# Side-chain requirements of a nanobody interface with a Bacteroidota HMA domain-containing protein

Target, an HMA domain-containing protein from Bacteroidota: MQVEVFKTNVKTKKNADMVVNLIKRILPVGKVNFDLEDCDKILRIEANEIQLQSILKLLLDLGFTCTPLE

Starting design, a nanobody (VHH) of 117 residues: QVQLQESGGGLVQPGGSLRLSCAASGSSIKDKFVGWYRQAPGKQREPVAISLSPNSAWYAEPVKGRFTISRDNAQNKVYLQMNSLKPEDTAVYYCWLETYDGSFQSWGQGTQVTVSS

Structure prediction before any mutation:
Amino acid sequence: MQVEVFKTNVKTKKNADMVVNLIKRILPVGKVNFDLEDCDKILRIEANEIQLQSILKLLLDLGFTCTPLE
Amino acid sequence: QVQLQESGGGLVQPGGSLRLSCAASGSSIKDKFVGWYRQAPGKQREPVAISLSPNSAWYAEPVKGRFTISRDNAQNKVYLQMNSLKPEDTAVYYCWLETYDGSFQSWGQGTQVTVSS
Repeated sequence: MQVEVFKTNVKTKKNADMVVNLIKRILPVGKVNFDLEDCDKILRIEANEIQLQSILKLLLDLGFTCTPLE
Repeated sequence: QVQLQESGGGLVQPGGSLRLSCAASGSSIKDKFVGWYRQAPGKQREPVAISLSPNSAWYAEPVKGRFTISRDNAQNKVYLQMNSLKPEDTAVYYCWLETYDGSFQSWGQGTQVTVSS
């Protein structure tokens, strides 16, 4: 099980829920959540294998920025 | 009650094209994820293409550049144009709709696409 965290510009719970639900639909992930209280609007993903480029492209296609922090 | 009805599947030779249509009733497709999944024999159902908005779509890597999803919010329909079809594209294709918050989803009955010589 691997964990990856991303800095994003996702600001609202509505948009965070949209991103989380889409990731769960198209990527093999365990846990996905946002910390919107963090100034970096952190996206956290747990998976057996992190598909980094797929995550980055998905947020870009939805109109958000996404940068790995680890 | 939301119903999704697919059409346009069939048998086609490699390199051919098909256009799938999905008519939704009982709910508007506006402001929702709508798209297409497929399931080949012996495999798990996988997403193929998702209309994220009228101007943005996601495509699975094996179909990128060959498949194009579009939607018509006024007629409550979603389409999948499939070009340059390969035997690997053989599957039952399902229309799919889901609210952005994940509170509701619906699936069509599926339409068979077979790509064979």

The site was largely helical. One stretch of the target supplied Lys14, Asn15, Met18, Asn21, Leu22, Arg25 and Ile26, followed by the loop residue Leu27, and another supplied Lys57, Leu58, Asp61 and Leu62. In the starting design, the nanobody's CDR1 and CDR2 loops covered the nonpolar residues and reached Asp61, while CDR3 lay along Met18, Asn21 and Arg25. Numbering is sequential in each chain rather than by an antibody scheme.

None of these nanobodies was made or assayed, and all structures and effects on binding are predictions. Each mutant was compared with the template, the best design up to that point. All mutations were in the nanobody.

## The loops around Met18, Leu22 and Asp61

The CDR3 mutation Asp101Tyr was predicted to be neutral. The aspartate had formed a backbone hydrogen bond with the target's Asn21, and the tyrosine kept this bond while laying its ring against Lys14. An aromatic ring can sit well on the aliphatic part of a lysine, but the added contact brought no evident advantage here, and the template was unchanged.

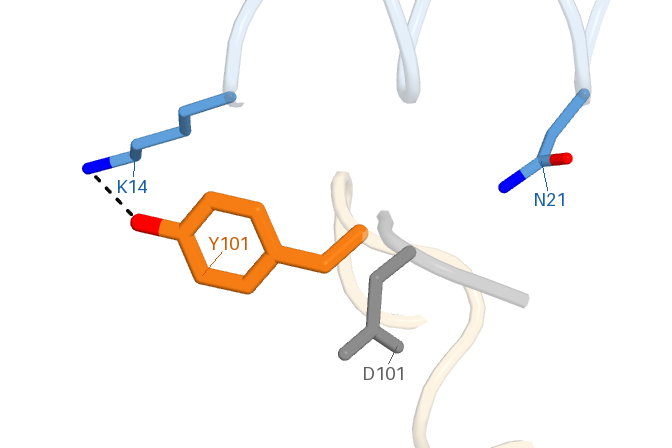
Asp101Tyr beside the target's Lys14 and Asn21, with the old side chain in gray, the new one in orange and target residues in blue. Only one of the repeated predictions is pictured each time, with dashes for its possible hydrogen bonds; some don't hold up in repeat predictions, and the text doesn't count them.

With Phe33Tyr, in CDR1, predicted affinity stayed about the same. Both rings rested on the target's Met18 and Leu22, and the tyrosine also made a hydrogen bond to the backbone of Met18. A hydroxyl entering an interface gives up bonds to water, which may have offset the new interaction. Phe33 was retained.

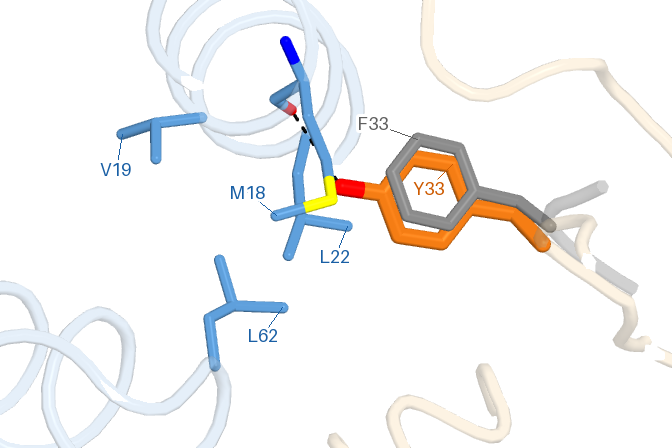
Phe33Tyr with Met18, Val19, Leu22 and Leu62 of the target.

Leu52Arg, in CDR2, was expected to reduce affinity. The leucine had touched the target's Leu22, Asp61 and Leu62, whereas the mutant could not be placed reliably on the target. Although Asp61 offered a possible partner for arginine, a long, charged side chain was probably a poor match for the neighbouring leucines. The mutation was discarded.

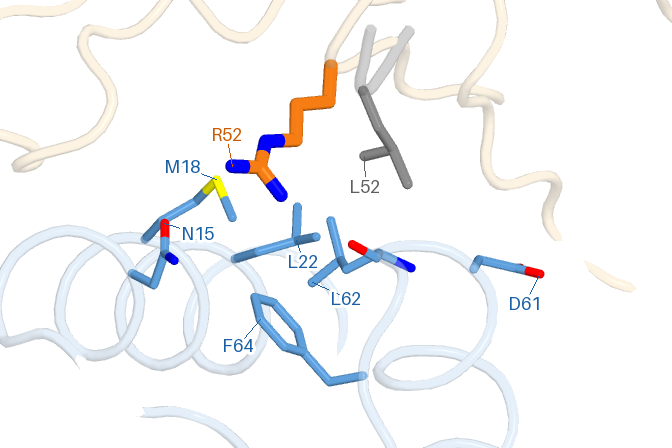
Leu52Arg, laid onto the template's pose, near target residues including Leu22, Asp61 and Leu62.

Ser56His, also in CDR2, made no appreciable difference to predicted affinity. The serine's hydrogen bond to the backbone of the target's Asp61 gave way to a contact between the histidine and Leu62, and the nanobody's Leu52 lost touch with Asp61. The gain and losses appeared to balance, and the template kept its serine.

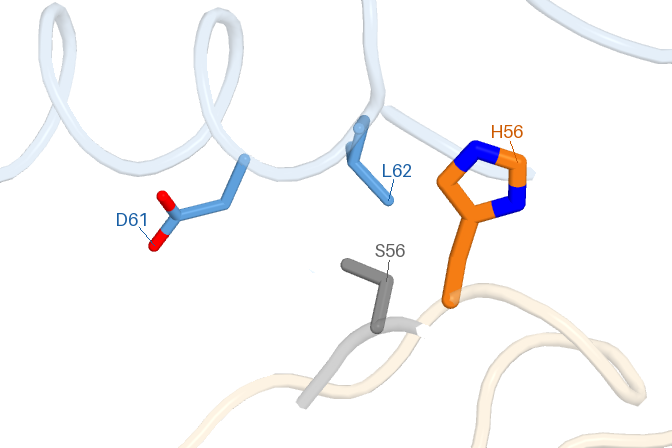
Ser56His next to the target's Asp61 and Leu62.

The CDR3 mutant Tyr100Pro was likewise predicted to be neutral and was not carried forward. Proline preserved the tyrosine's contact with the target's Met18 but not its backbone hydrogen bond to Asn21. In this template, neither that bond nor the aromatic ring seemed indispensable.

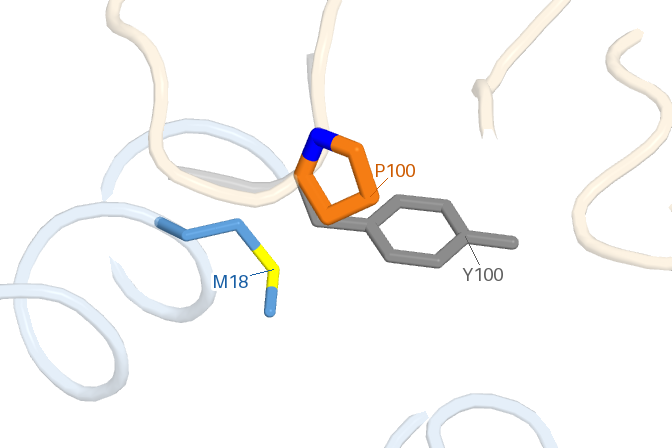
Tyr100Pro at the target's Met18, with the old binder laid onto the new pose.

## Arg25 and the adjoining nonpolar surface

Predicted affinity was higher with Glu98Leu, in CDR3. The glutamate had formed a salt bridge with the target's Arg25. The leucine instead lay against Asn21 and Arg25, and the framework residue Tyr37 gained a hydrogen bond to the backbone of Arg25. Arginine has a hydrocarbon stem as well as a charged tip, and nonpolar contact at this position may have been worth more than a salt bridge that required a carboxylate to shed water. This mutant became the template.

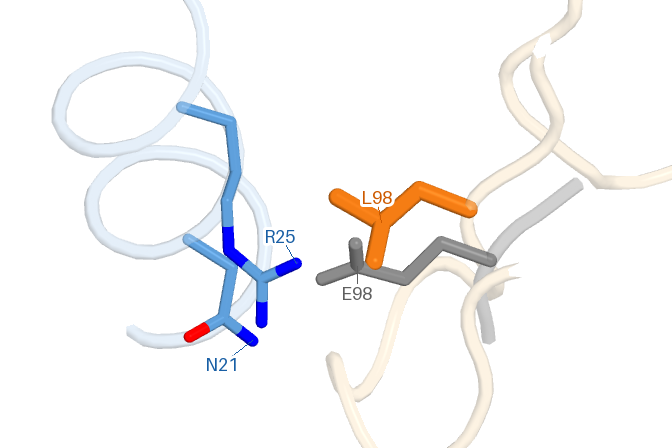
Glu98Leu beside Asn21 and Arg25 of the target.

The pair Ile50Thr and Tyr100Trp was predicted to be strongly deleterious. In the current template, the CDR2 residue Ile50 touched the target's Ile26, while Tyr100 still contacted Met18 and bonded through its backbone to Asn21. The mutant gave no dependable model of the complex. Threonine may have been too small and polar for Ile26, or tryptophan too bulky beside Met18, but the effects could not be separated. Neither mutation was kept.

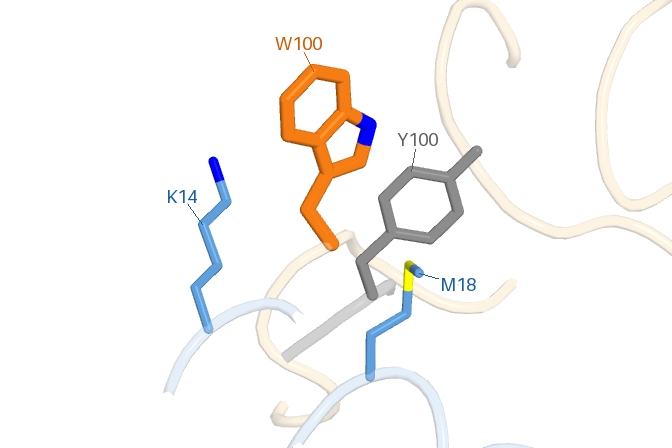
Tyr100Trp near the target's Lys14 and Met18, with the mutant laid onto the template's pose.

Combining Phe33Leu with Tyr100Phe was also expected to reduce affinity greatly. Phe33 by now spanned the target's Met18, Leu22 and Leu62, and Tyr100 adjoined it on Met18. The mutant's binding mode was uncertain, so its contacts could not be read. Leucine might have covered this patch less fully than a ring, although the missing hydroxyl at position 100 could also have mattered. The template was retained.

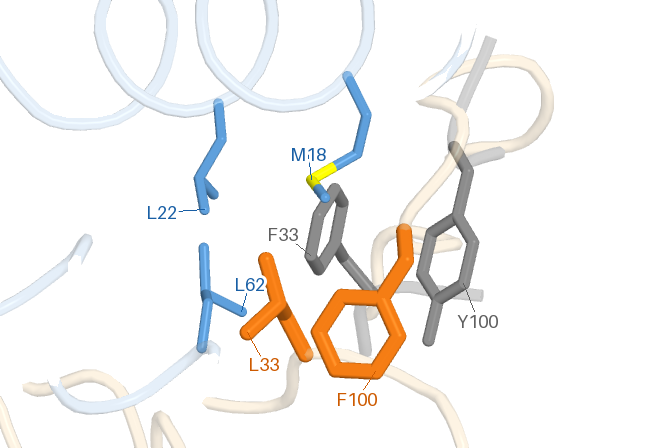
Phe33Leu and Tyr100Phe with the target's Met18, Leu22 and Leu62.

## Polar contacts around the site

Asp101Tyr together with Gln105Glu, both in CDR3, was expected to enhance affinity greatly. In place of the aspartate's backbone bond to the target's Asn21, Tyr101 lay across Lys14, Asn15 and Met18 and formed a hydrogen bond with Asn15. At position 105, the glutamine's hydrogen bond to Arg25 became a salt bridge, with the glutamate lying close along the arginine. The nanobody's Ser56 also came into contact with Asp61.

The tyrosine thus engaged more of the helix than it had in the starting design, and Arg25 regained an acidic partner while keeping Leu98 beside it. Both features plausibly helped, but this mutant alone could not apportion the gain. The double mutant was adopted as the template.

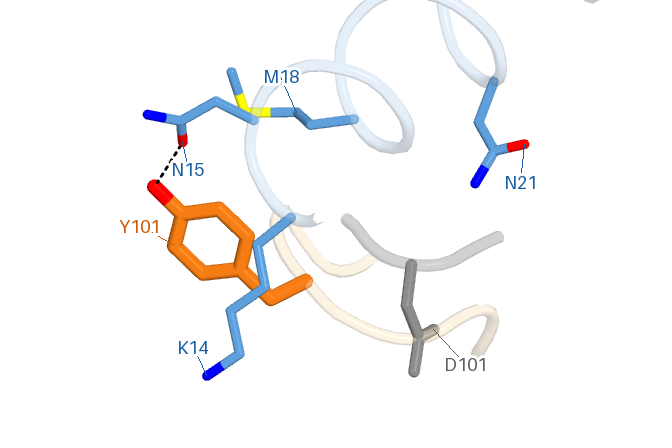
Asp101Tyr with Lys14, Asn15, Met18 and Asn21 of the target.

In this template, Ser56His was predicted to be beneficial. The serine had simply touched the target's Asp61, whereas the histidine both touched it and formed a hydrogen bond with it. An imidazole reaches farther than a serine hydroxyl and can donate a hydrogen bond to an acidic residue. The contrast with its earlier neutral result, when it met Leu62 instead, suggested that its value depended on how CDR2 was seated. His56 was carried forward.

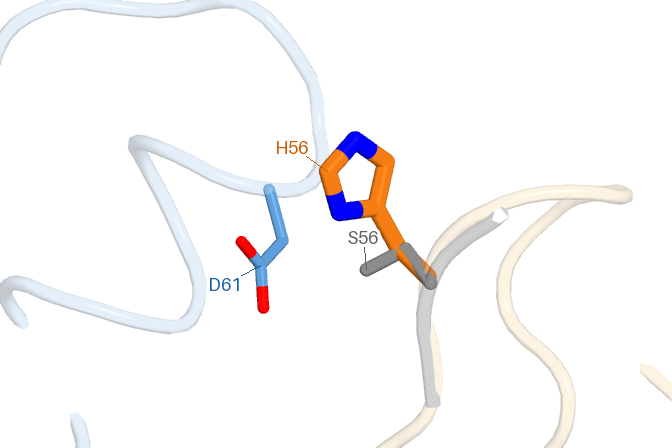
Ser56His at the target's Asp61.

## The face from Lys14 to Ile26 and its CDR2 and CDR3 partners

Predicted affinity was far lower for the combination of Ile50Phe and Tyr100Phe. Ile50 had rested on the target's Ile26 and Tyr100 on Met18, but no trustworthy arrangement emerged for the mutant. A rigid ring at position 50 might have crowded the interface. However, Tyr100Phe had also been part of an earlier unfavourable pair and was never examined alone, so either mutation could have been responsible. Both were discarded.

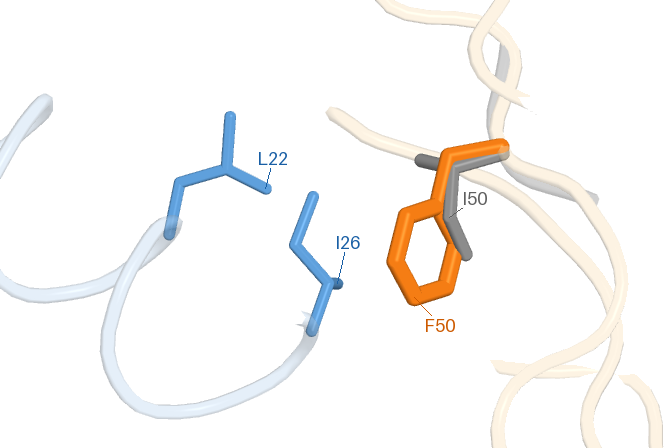
Ile50Phe, laid onto the template's pose, near the target's Leu22 and Ile26.

Tyr100Met on its own was predicted to be strongly deleterious and was not kept. Methionine touched the target's Met18 just as tyrosine had, so the contacts did not explain the loss. Proline had been tolerated here, which argued against a simple need for an aromatic group. The rigid rings of tyrosine and proline may support the loop better than a flexible chain, although the mutations were made in different templates.

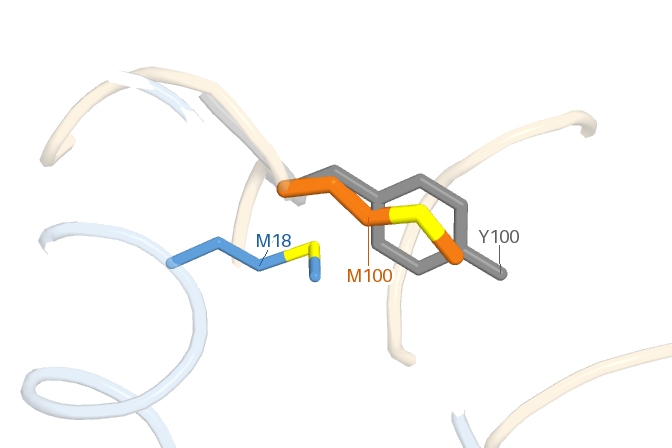
Tyr100Met against the target's Met18.

A large reduction in affinity was expected from Trp96Gln with Ser103Ala, both in CDR3. In the template, Trp96 lay against the target's Arg25 and Ser103 formed a hydrogen bond with Asn21. The mutant could not be positioned with confidence. It lacked both a broad aromatic surface suited to arginine and a hydroxyl suited to asparagine, and either loss might have accounted for the result. The template kept both residues.

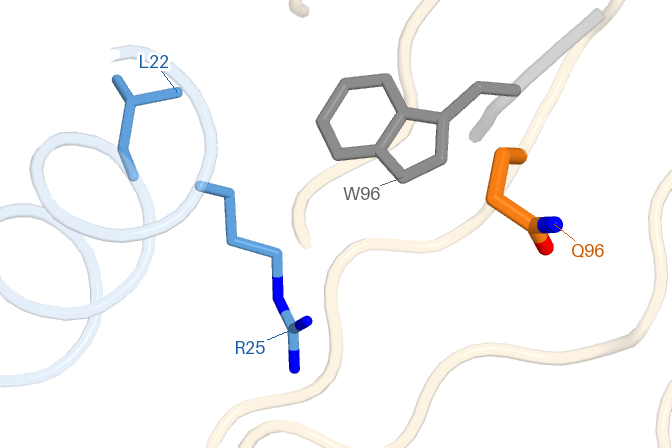
Trp96Gln near Leu22 and Arg25 of the target.

Tyr101Glu gave a much lower predicted affinity and was set aside. The tyrosine's contacts with the target's Lys14 and Met18 and its hydrogen bond to Asn15 were replaced by a backbone bond to Asn21, and the nanobody's Ser103 lost its own bond to Asn21. Glutamate formed no salt bridge with Lys14, suggesting that a nearby positive charge was not enough to make an acid useful here.

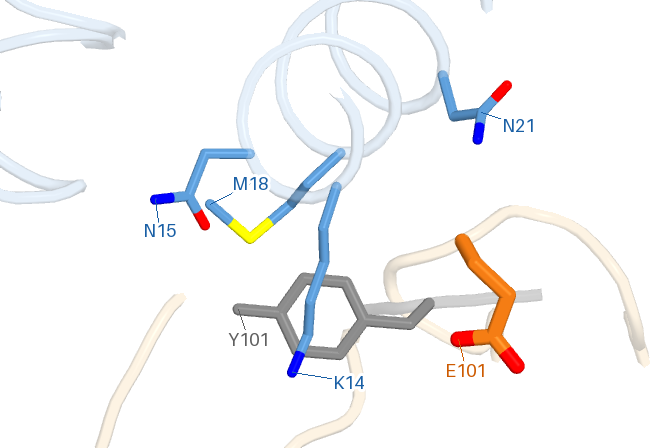
Tyr101Glu with the target's Lys14, Asn15, Met18 and Asn21.

The mutant carrying His56Lys and Leu98Phe was expected to have greatly reduced affinity. His56 had been hydrogen bonded to the target's Asp61, and Leu98 had fitted against Asn21 and Arg25, whereas the mutant's placement was too uncertain to interpret. Lysine may not have reproduced the geometry of the imidazole despite its complementary charge, or phenylalanine may have been too large for position 98. Neither was isolated, and the template was unchanged.

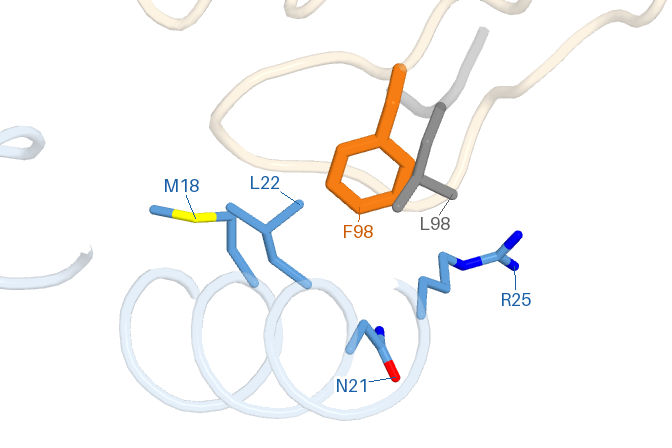
Leu98Phe among the target's Met18, Asn21, Leu22 and Arg25.

Tyr101Asp, which restored the starting residue, was predicted to be strongly deleterious. As with glutamate, the interactions with the target's Lys14, Asn15 and Met18 gave way to a backbone bond to Asn21, and Ser103 lost its hydrogen bond. A backbone bond regained between Tyr100 and Asn21 evidently did not compensate. This reversion isolated the contribution of Tyr101, which was large in this template although negligible in the starting design. The tyrosine was retained.

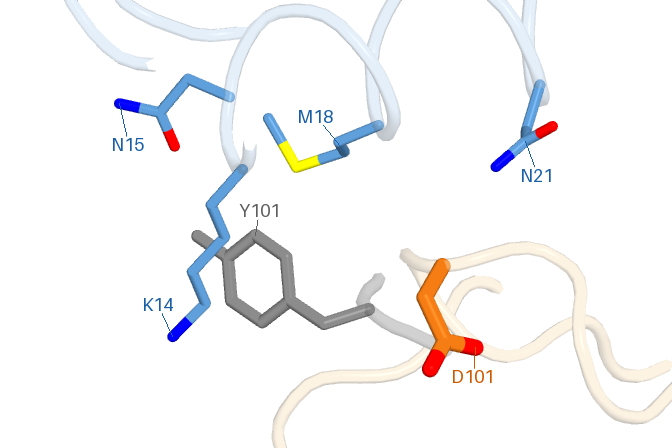
Tyr101Asp beside Lys14, Asn15, Met18 and Asn21 of the target.

## The complex and the preferences of the target

The best design carried Ser56His, Glu98Leu, Asp101Tyr and Gln105Glu. Its predicted affinity was far higher than that of the starting design, and its interface was modelled with confidence.

Final design: QVQLQESGGGLVQPGGSLRLSCAASGSSIKDKFVGWYRQAPGKQREPVAISLSPNHAWYAEPVKGRFTISRDNAQNKVYLQMNSLKPEDTAVYYCWLLTYYGSFESWGQGTQVTVSS

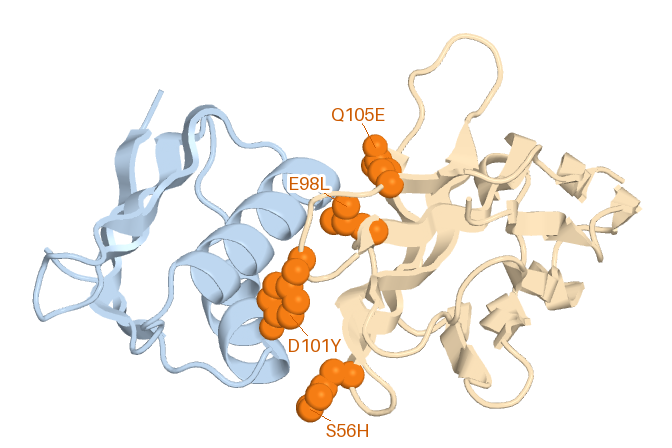
The whole final complex, with the target in pale blue, the nanobody in pale orange and the side chains that differ from the starting design as orange spheres.

The predictions favoured a nonpolar centre bordered by well-placed polar groups. The nanobody's Phe33 covered the target's Met18, Leu22 and Leu62, while Pro47, Ile50 and Trp58 surrounded Ile26, and Leu52 met Leu58. Around Arg25, the preferred arrangement combined leucine at position 98, tryptophan at 96, a backbone-directed hydrogen bond from Tyr37 and glutamate at 105, although only Leu98 was shown to help on its own. Toward the edges, the models favoured tyrosine at 101 across Lys14, Asn15 and Met18, and histidine at 56 bonded to Asp61, with both benefits appearing only once other mutations were present. Tyr100 on Met18 and Ser103 at Asn21 completed the interface.

The predictions argued against arginine at position 52, glutamate rather than leucine at 98 and, in the final design, methionine at 100 or an acid at 101. Changes in size or polarity at 50 and 96, leucine at 33, lysine at 56, phenylalanine at 98, phenylalanine or tryptophan at 100 and alanine at 103 were disfavoured only as parts of pairs, so they warranted caution rather than exclusion. Overall, the models favoured side chains that lay closely along the target's helices, and an opposite charge nearby was not in itself a reason to choose a residue.